The target is a four-helix bundle protein from Bacteroidota, possibly one domain of a longer chain. The site is a mostly helical surface, with a hydrophobic patch bordered by basic side chains.

Target sequence: MQNFKELHIWQESMELVKEIYIITSAYPEAEKFGLVQQMRRAAVSIPSNIAEGAGRNSLLEFKRFLTISISSSNELETQLGISEMMDFIEEDVSKELQHKINILRKRVYSFIKAIDHSTNTISKT

Starting minibinder, 64 residues: NKKYINKVISEVIETLKMLYAVQNGEKKDVDIKKIFGDDDDEDLTVQDAIEILEDLLIVLLQMQ

Modelled complex:
Amino acid sequence: MQNFKELHIWQESMELVKEIYIITSAYPEAEKFGLVQQMRRAAVSIPSNIAEGAGRNSLLEFKRFLTISISSSNELETQLGISEMMDFIEEDVSKELQHKINILRKRVYSFIKAIDHSTNTISKT
Amino acid sequence: NKKYINKVISEVIETLKMLYAVQNGEKKDVDIKKIFGDDDDEDLTVQDAIEILEDLLIVLLQMQ
Repeated sequence: MQNFKELHIWQESMELVKEIYIITSAYPEAEKFGLVQQMRRAAVSIPSNIAEGAGRNSLLEFKRFLTISISSSNELETQLGISEMMDFIEEDVSKELQHKINILRKRVYSFIKAIDHSTNTISKT
Repeated sequence: NKKYINKVISEVIETLKMLYAVQNGEKKDVDIKKIFGDDDDEDLTVQDAIEILEDLLIVLLQMQ
């Protein structure tokens, strides 16, 4: 069994998915197969790629999957901005979720840096 | 291979002990940039650094 469920970045990304499903459930019916479907797909991709990378027995492979998670977070942030522009969500809700996305992305990015720092230090000795 | 993984694990554990001490009020502060190298890592809190390193430790322990 993989221990990816113990990772803070996975747990936080799972909570983000829940929040996206909640807010998109109130979107107009016309968006069901448009923005709603796209946002939910992007949100789910974040923890899915963290879990996929954690299942690799390679820090280099893990970094590759974490990069995909970061890309998905950028996509989701864009879609959240579109949601705000269309008045599908309140401005304060949008700002709060954008902040959570930025925090998560920063933690994933810092995790990649920690991998790089650790591997570079060891490979030089 | 396991030799250098264990060395990285030891370094991560020592860093976590220092961060826990800061969090518990036993030490006043720590330079987060020093922990993650010379990169521009502004805005990380002590709690952020702890969680990142705990995640790294989980991954490294799986590789033993």

All structures and binding outcomes here are computed predictions, and none has been measured.

At the start, the binder's third helix lies against target L7, H8, L59 and F111. An acidic loop faces target K106 and K113, the second helix touches target A114, and the first reaches target I122. Each variant is made from, and compared with, the best design so far, called the incumbent.

The first variant combines G37A, L44H and Q62E, and is predicted to bind about as well as the start. In the loop, A37 gains contact with target Y109 and a backbone hydrogen bond to target S110, while H44 lets go of target K106. On helix 3, E62 hydrogen-bonds to target N3. Gains and losses may cancel, and the start remains the incumbent.

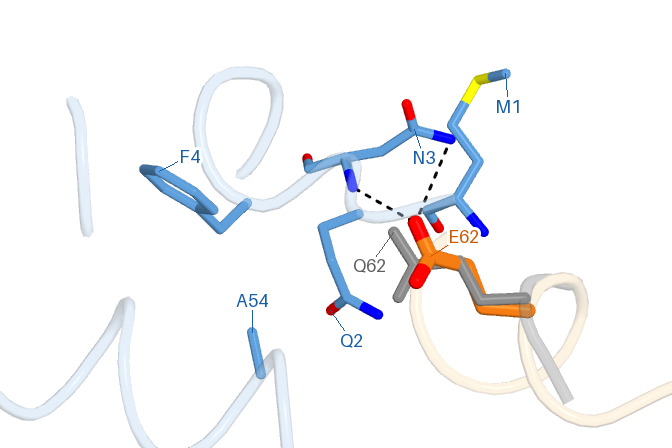
Q62E beside target M1, Q2, N3, F4 and A54, with the old side chain gray, the new one orange and target residues blue. Dashes in these pictures mark polar contacts in a single prediction; the text goes by what most predictions agree on, which may be fewer bonds.

With F36L, predicted binding matches the incumbent's. The helix 2 phenylalanine rests against target A114, which leucine only grazes, so that contact seems to contribute little. The mutation is not kept.

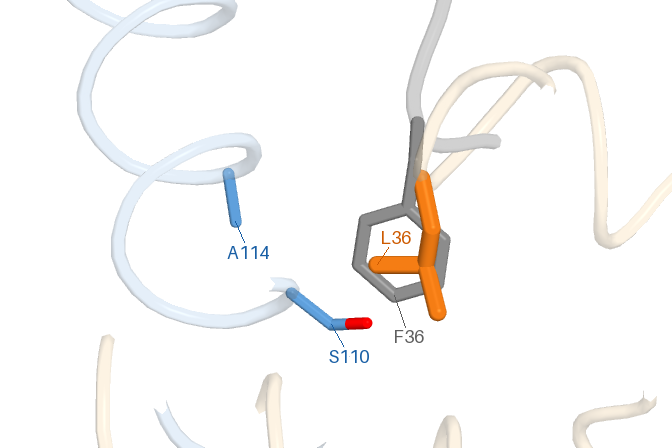
F36L with target S110 and A114.

Together, Y4A, F36N and D55A appear detrimental to predicted binding. A4 and N36 still reach the target, but on helix 3, A55 cannot make the aspartate's hydrogen bonds to target H8 and the backbone of target H8 and I9. Losing that polar anchor is a plausible cause, though the other mutations may share the blame.

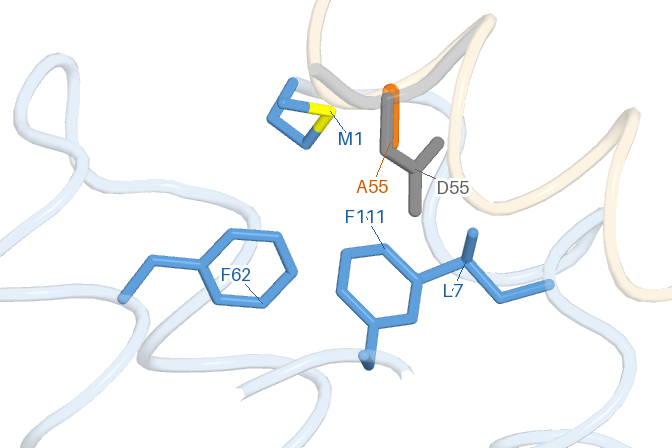
D55A with target M1, L7, F62 and F111, the old binder superimposed on the new pose.

So here's the deal with the V8L variant: it is predicted to bind the target better. This helix 1 position touches target I122 before and after, and the longer leucine may fill the space more snugly. The binder's D38 also gains a salt bridge to target K113. V8L is carried forward.

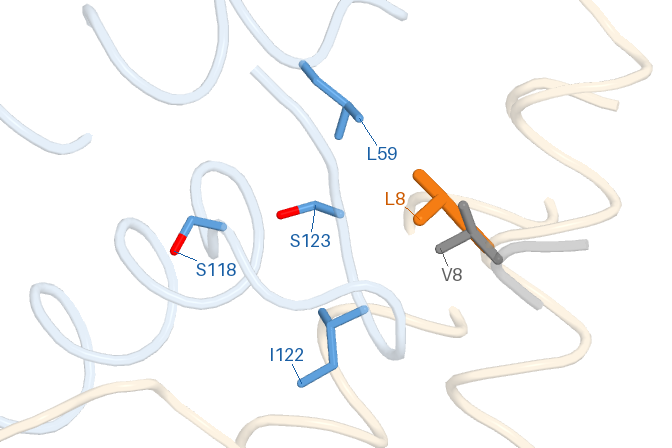
V8L among target L59, S118, I122 and S123.

Evaluating I35L, E42S and E51R gives weaker computed binding than the incumbent's. L35 gains a backbone hydrogen bond to target H117, but S42 loses the loop glutamate's salt bridge to target K106. On helix 3, R51 replaces a salt bridge to target R107 with a close pairing of positive charges. Removing acids beside this basic patch is the likely cost.

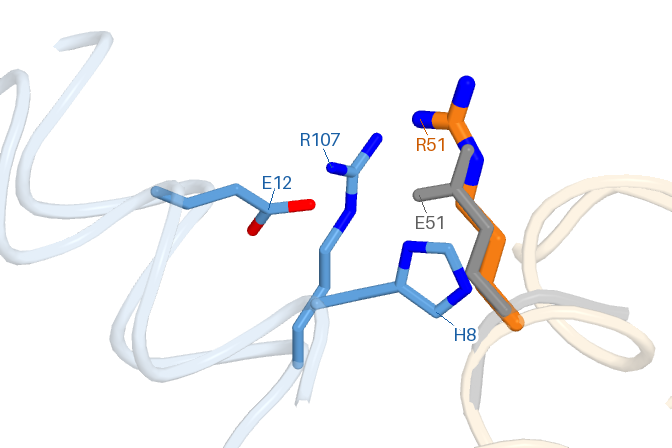
E51R with target H8, E12 and R107.

The helix 3 trio E51M, L56M and L60N appears to weaken modelled binding. M56 keeps the leucine's contacts with target F111 and A114. However, M51 touches target R107 without pairing with its charge, and polar N60 gives up a hydrophobic contact with target L59. Either loss could matter.

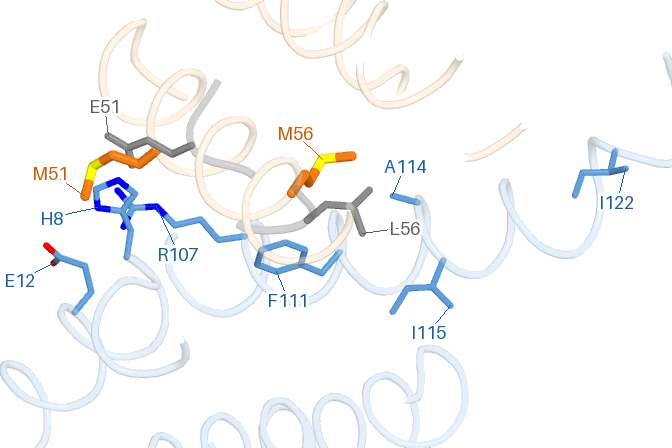
E51M and L56M with target H8, E12, R107, F111, A114 and I115.

The L53F variant is expected to bind the target better. Leucine at this helix 3 position has no lasting target contact, whereas the larger ring reaches target A114, whose small side chain presumably leaves room for it. The binder's L8, E11 and I35 also gain contacts further along that target helix. L53F joins V8L in the incumbent.

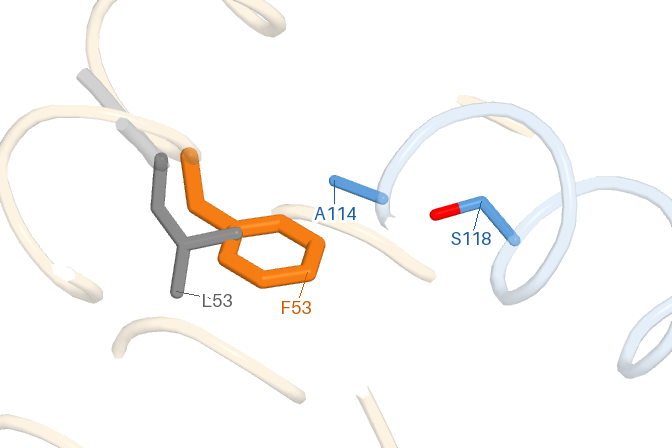
L53F beside target A114 and S118.

With E51D, the binder is predicted to hold about as strongly as the incumbent, which stays. The shorter acid still touches target H8, but loses both the salt bridge to target R107 and the unfavorable approach to target E12. These effects may offset each other, and the bridge itself seems dispensable.

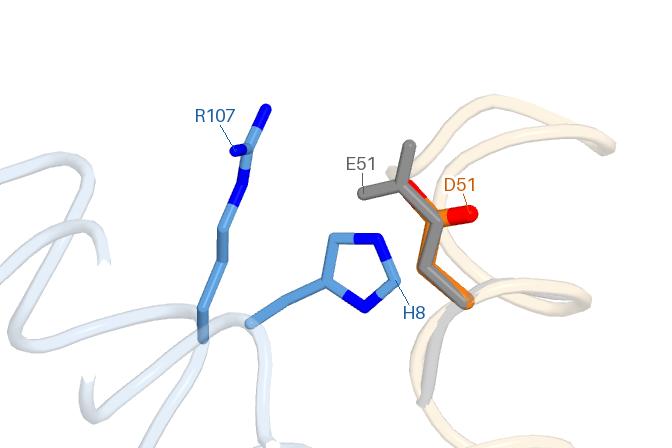
E51D with target H8 and R107.

E51Y appears highly detrimental to predicted binding. Tyrosine lies against target H8 and R107 with no salt bridge, and the binder's D55 trades a hydrogen bond to target H8 for one to the backbone of target I9. Since aspartate loses the bridge harmlessly, the trouble is more likely the ring's bulk or the missing negative charge.

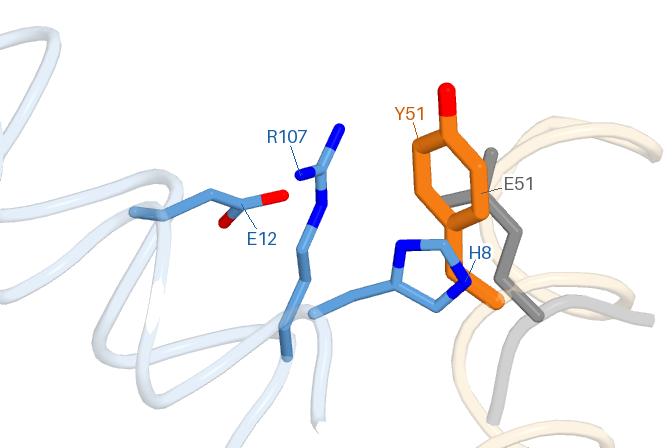
E51Y with target H8, E12 and R107.

Here's the deal with Y4L: this variant is predicted to bind far worse. Both side chains touch target I122 from helix 1. Elsewhere, contacts with target T121 and H117 disappear while others form, so the contacts do not explain so large a drop.

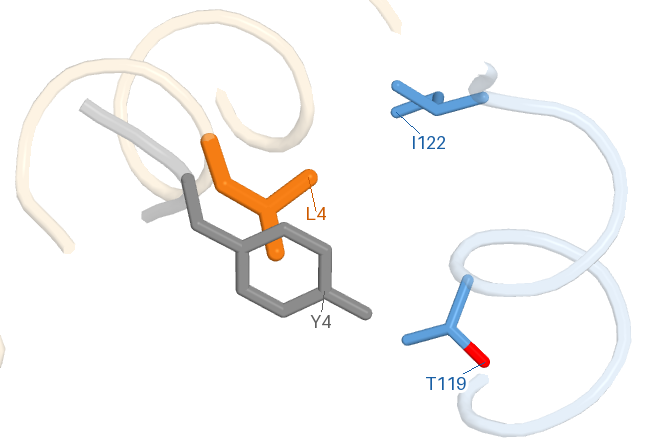
Y4L near target T119 and I122.

Evaluating D41V gives computed binding level with the incumbent's, so it is not kept. In this incumbent the loop aspartate only brushes target K106, and valine is similarly peripheral, which probably leaves little to gain or lose.

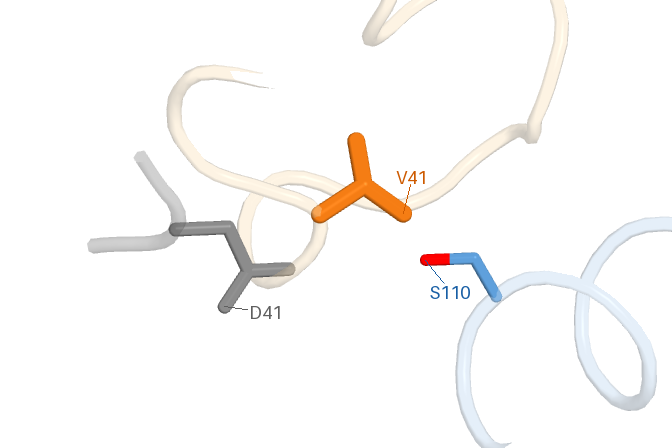
D41V near target S110, the old binder superimposed on the new pose.

L56W appears very damaging to modelled binding. Tryptophan keeps the leucine's contacts with target F111, A114 and I115 and adds target L59, but the binder's L8 separates from target T119 and I122. The double ring may crowd helix 1 out of place, a reminder to look beyond the mutated residue.

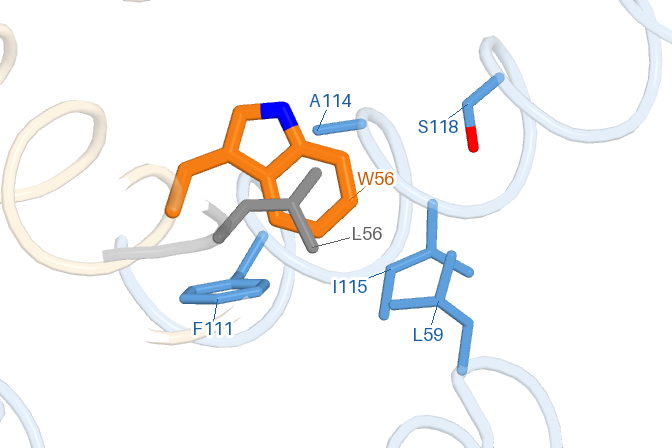
L56W among target L59, F111, A114, I115 and S118.

The variant with V12Y, Q62W and M63E is predicted to bind far worse. Y12 hydrogen-bonds to target S118 and W62 spreads over the target's N-terminal residues, but charged E63 largely abandons the methionine's contacts with target N57, S58 and L59. The binder shifts, and its L8 again loses its partners. No single mutation can be blamed.

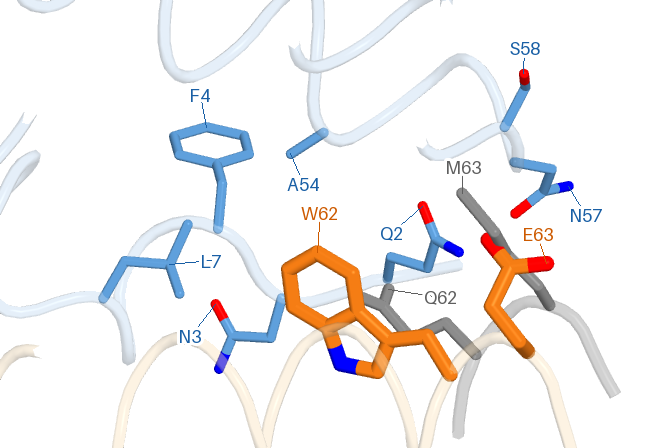
Q62W and M63E with target Q2, N3, F4, L7, A54, N57 and S58.

With I35V, expected binding is weaker than the incumbent's. Isoleucine on helix 2 leans against target H117, while valine, one carbon smaller, scarcely reaches it. The lost reach probably accounts for the decline.

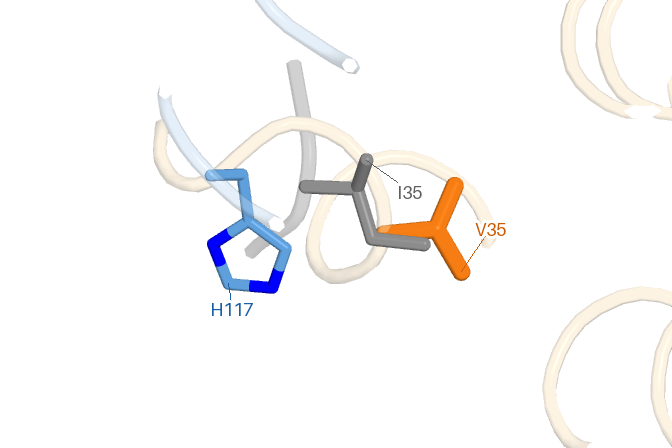
I35V beside target H117.

L8W appears detrimental to predicted binding. Tryptophan retains target T119 and I122 and exchanges target S118 for target L59, while the binder's E11 loses contact with target I122. With leucine ahead of both valine and tryptophan, this position seems to favor an intermediate size.

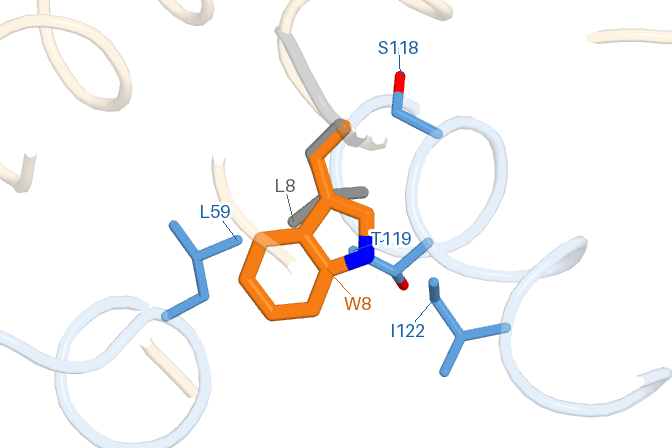
L8W among target L59, S118, T119 and I122.

The variant combining E11I, K34E and L56Y is predicted to bind better. Y56 reaches the same hydrophobic residues as tryptophan does, but is slimmer and adds a hydrogen bond to target S118. I11 offers target I122 a nonpolar neighbor in place of an acid, and E34 makes a backbone hydrogen bond to target H117, which the lysine hardly contacts. The credit cannot be divided, and all three are carried forward.

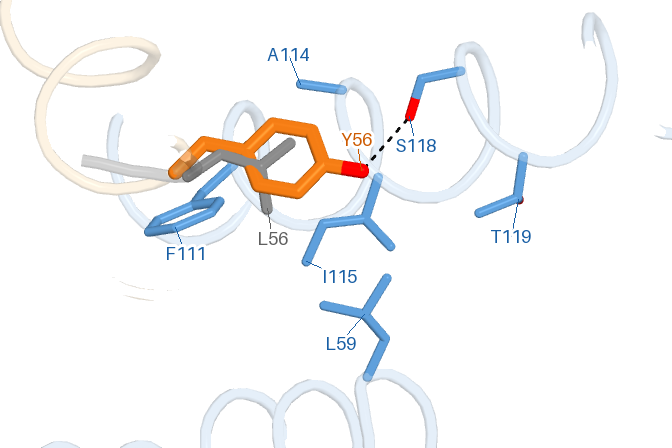
L56Y among target L59, F111, A114, I115, S118 and T119.

Evaluating I35V, D38T and E42D gives about the same predicted binding, and the incumbent stays. In the loop, T38 touches target K113 without the aspartate's salt bridge, while D42 gains contact with target K106. I35V may cost less here because the isoleucine is already only loosely against target H117, or the other mutations may compensate.

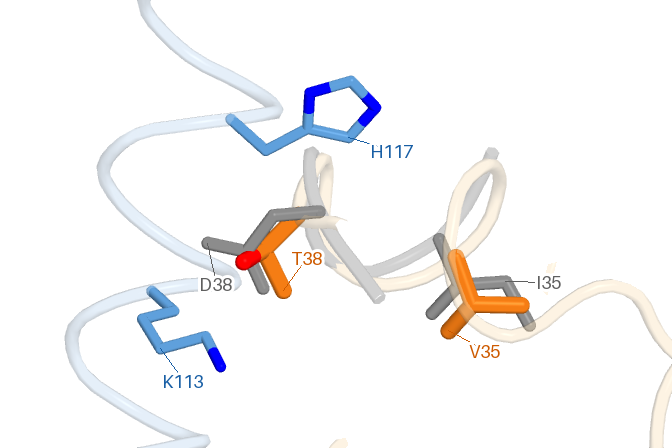
D38T and I35V with target K113 and H117.

The best design overall carries V8L, E11I, K34E, L53F and L56Y. It is predicted to bind far better than the start, with a confidently modelled interface.

Final sequence: NKKYINKLISIVIETLKMLYAVQNGEKKDVDIKEIFGDDDDEDLTVQDAIEIFEDYLIVLLQMQ

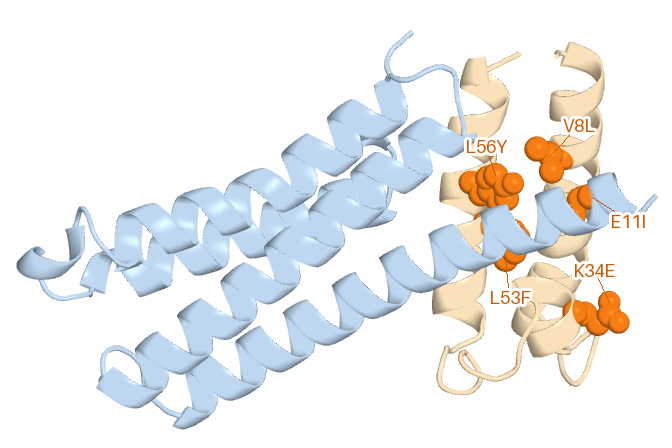
The final complex, with the target pale blue, the binder pale orange and side chains that differ from the start as orange spheres.

The predictions favor a hydrophobic face on helix 3, sized to fit. That means phenylalanine at binder position 53 against target A114 and, at least alongside I11 and E34, tyrosine at 56, spanning the patch around target F111 and the hydroxyl of target S118. On helix 1 they favor tyrosine at 4 and leucine at 8 beside target I122, and on helix 2, isoleucine at 35 where it reaches target H117. The binder's D55, L60 and M63 look worth preserving, although each is changed only in company.

Facing target K106, R107 and K113, the predictions favor an acidic binder surface, including glutamate or aspartate at 51, even though individual salt bridges can be spared. They disfavor tryptophan at 8 or 56, tyrosine at 51 and leucine at 4, and they warn against added bulk that gains local contacts at the expense of helix 1.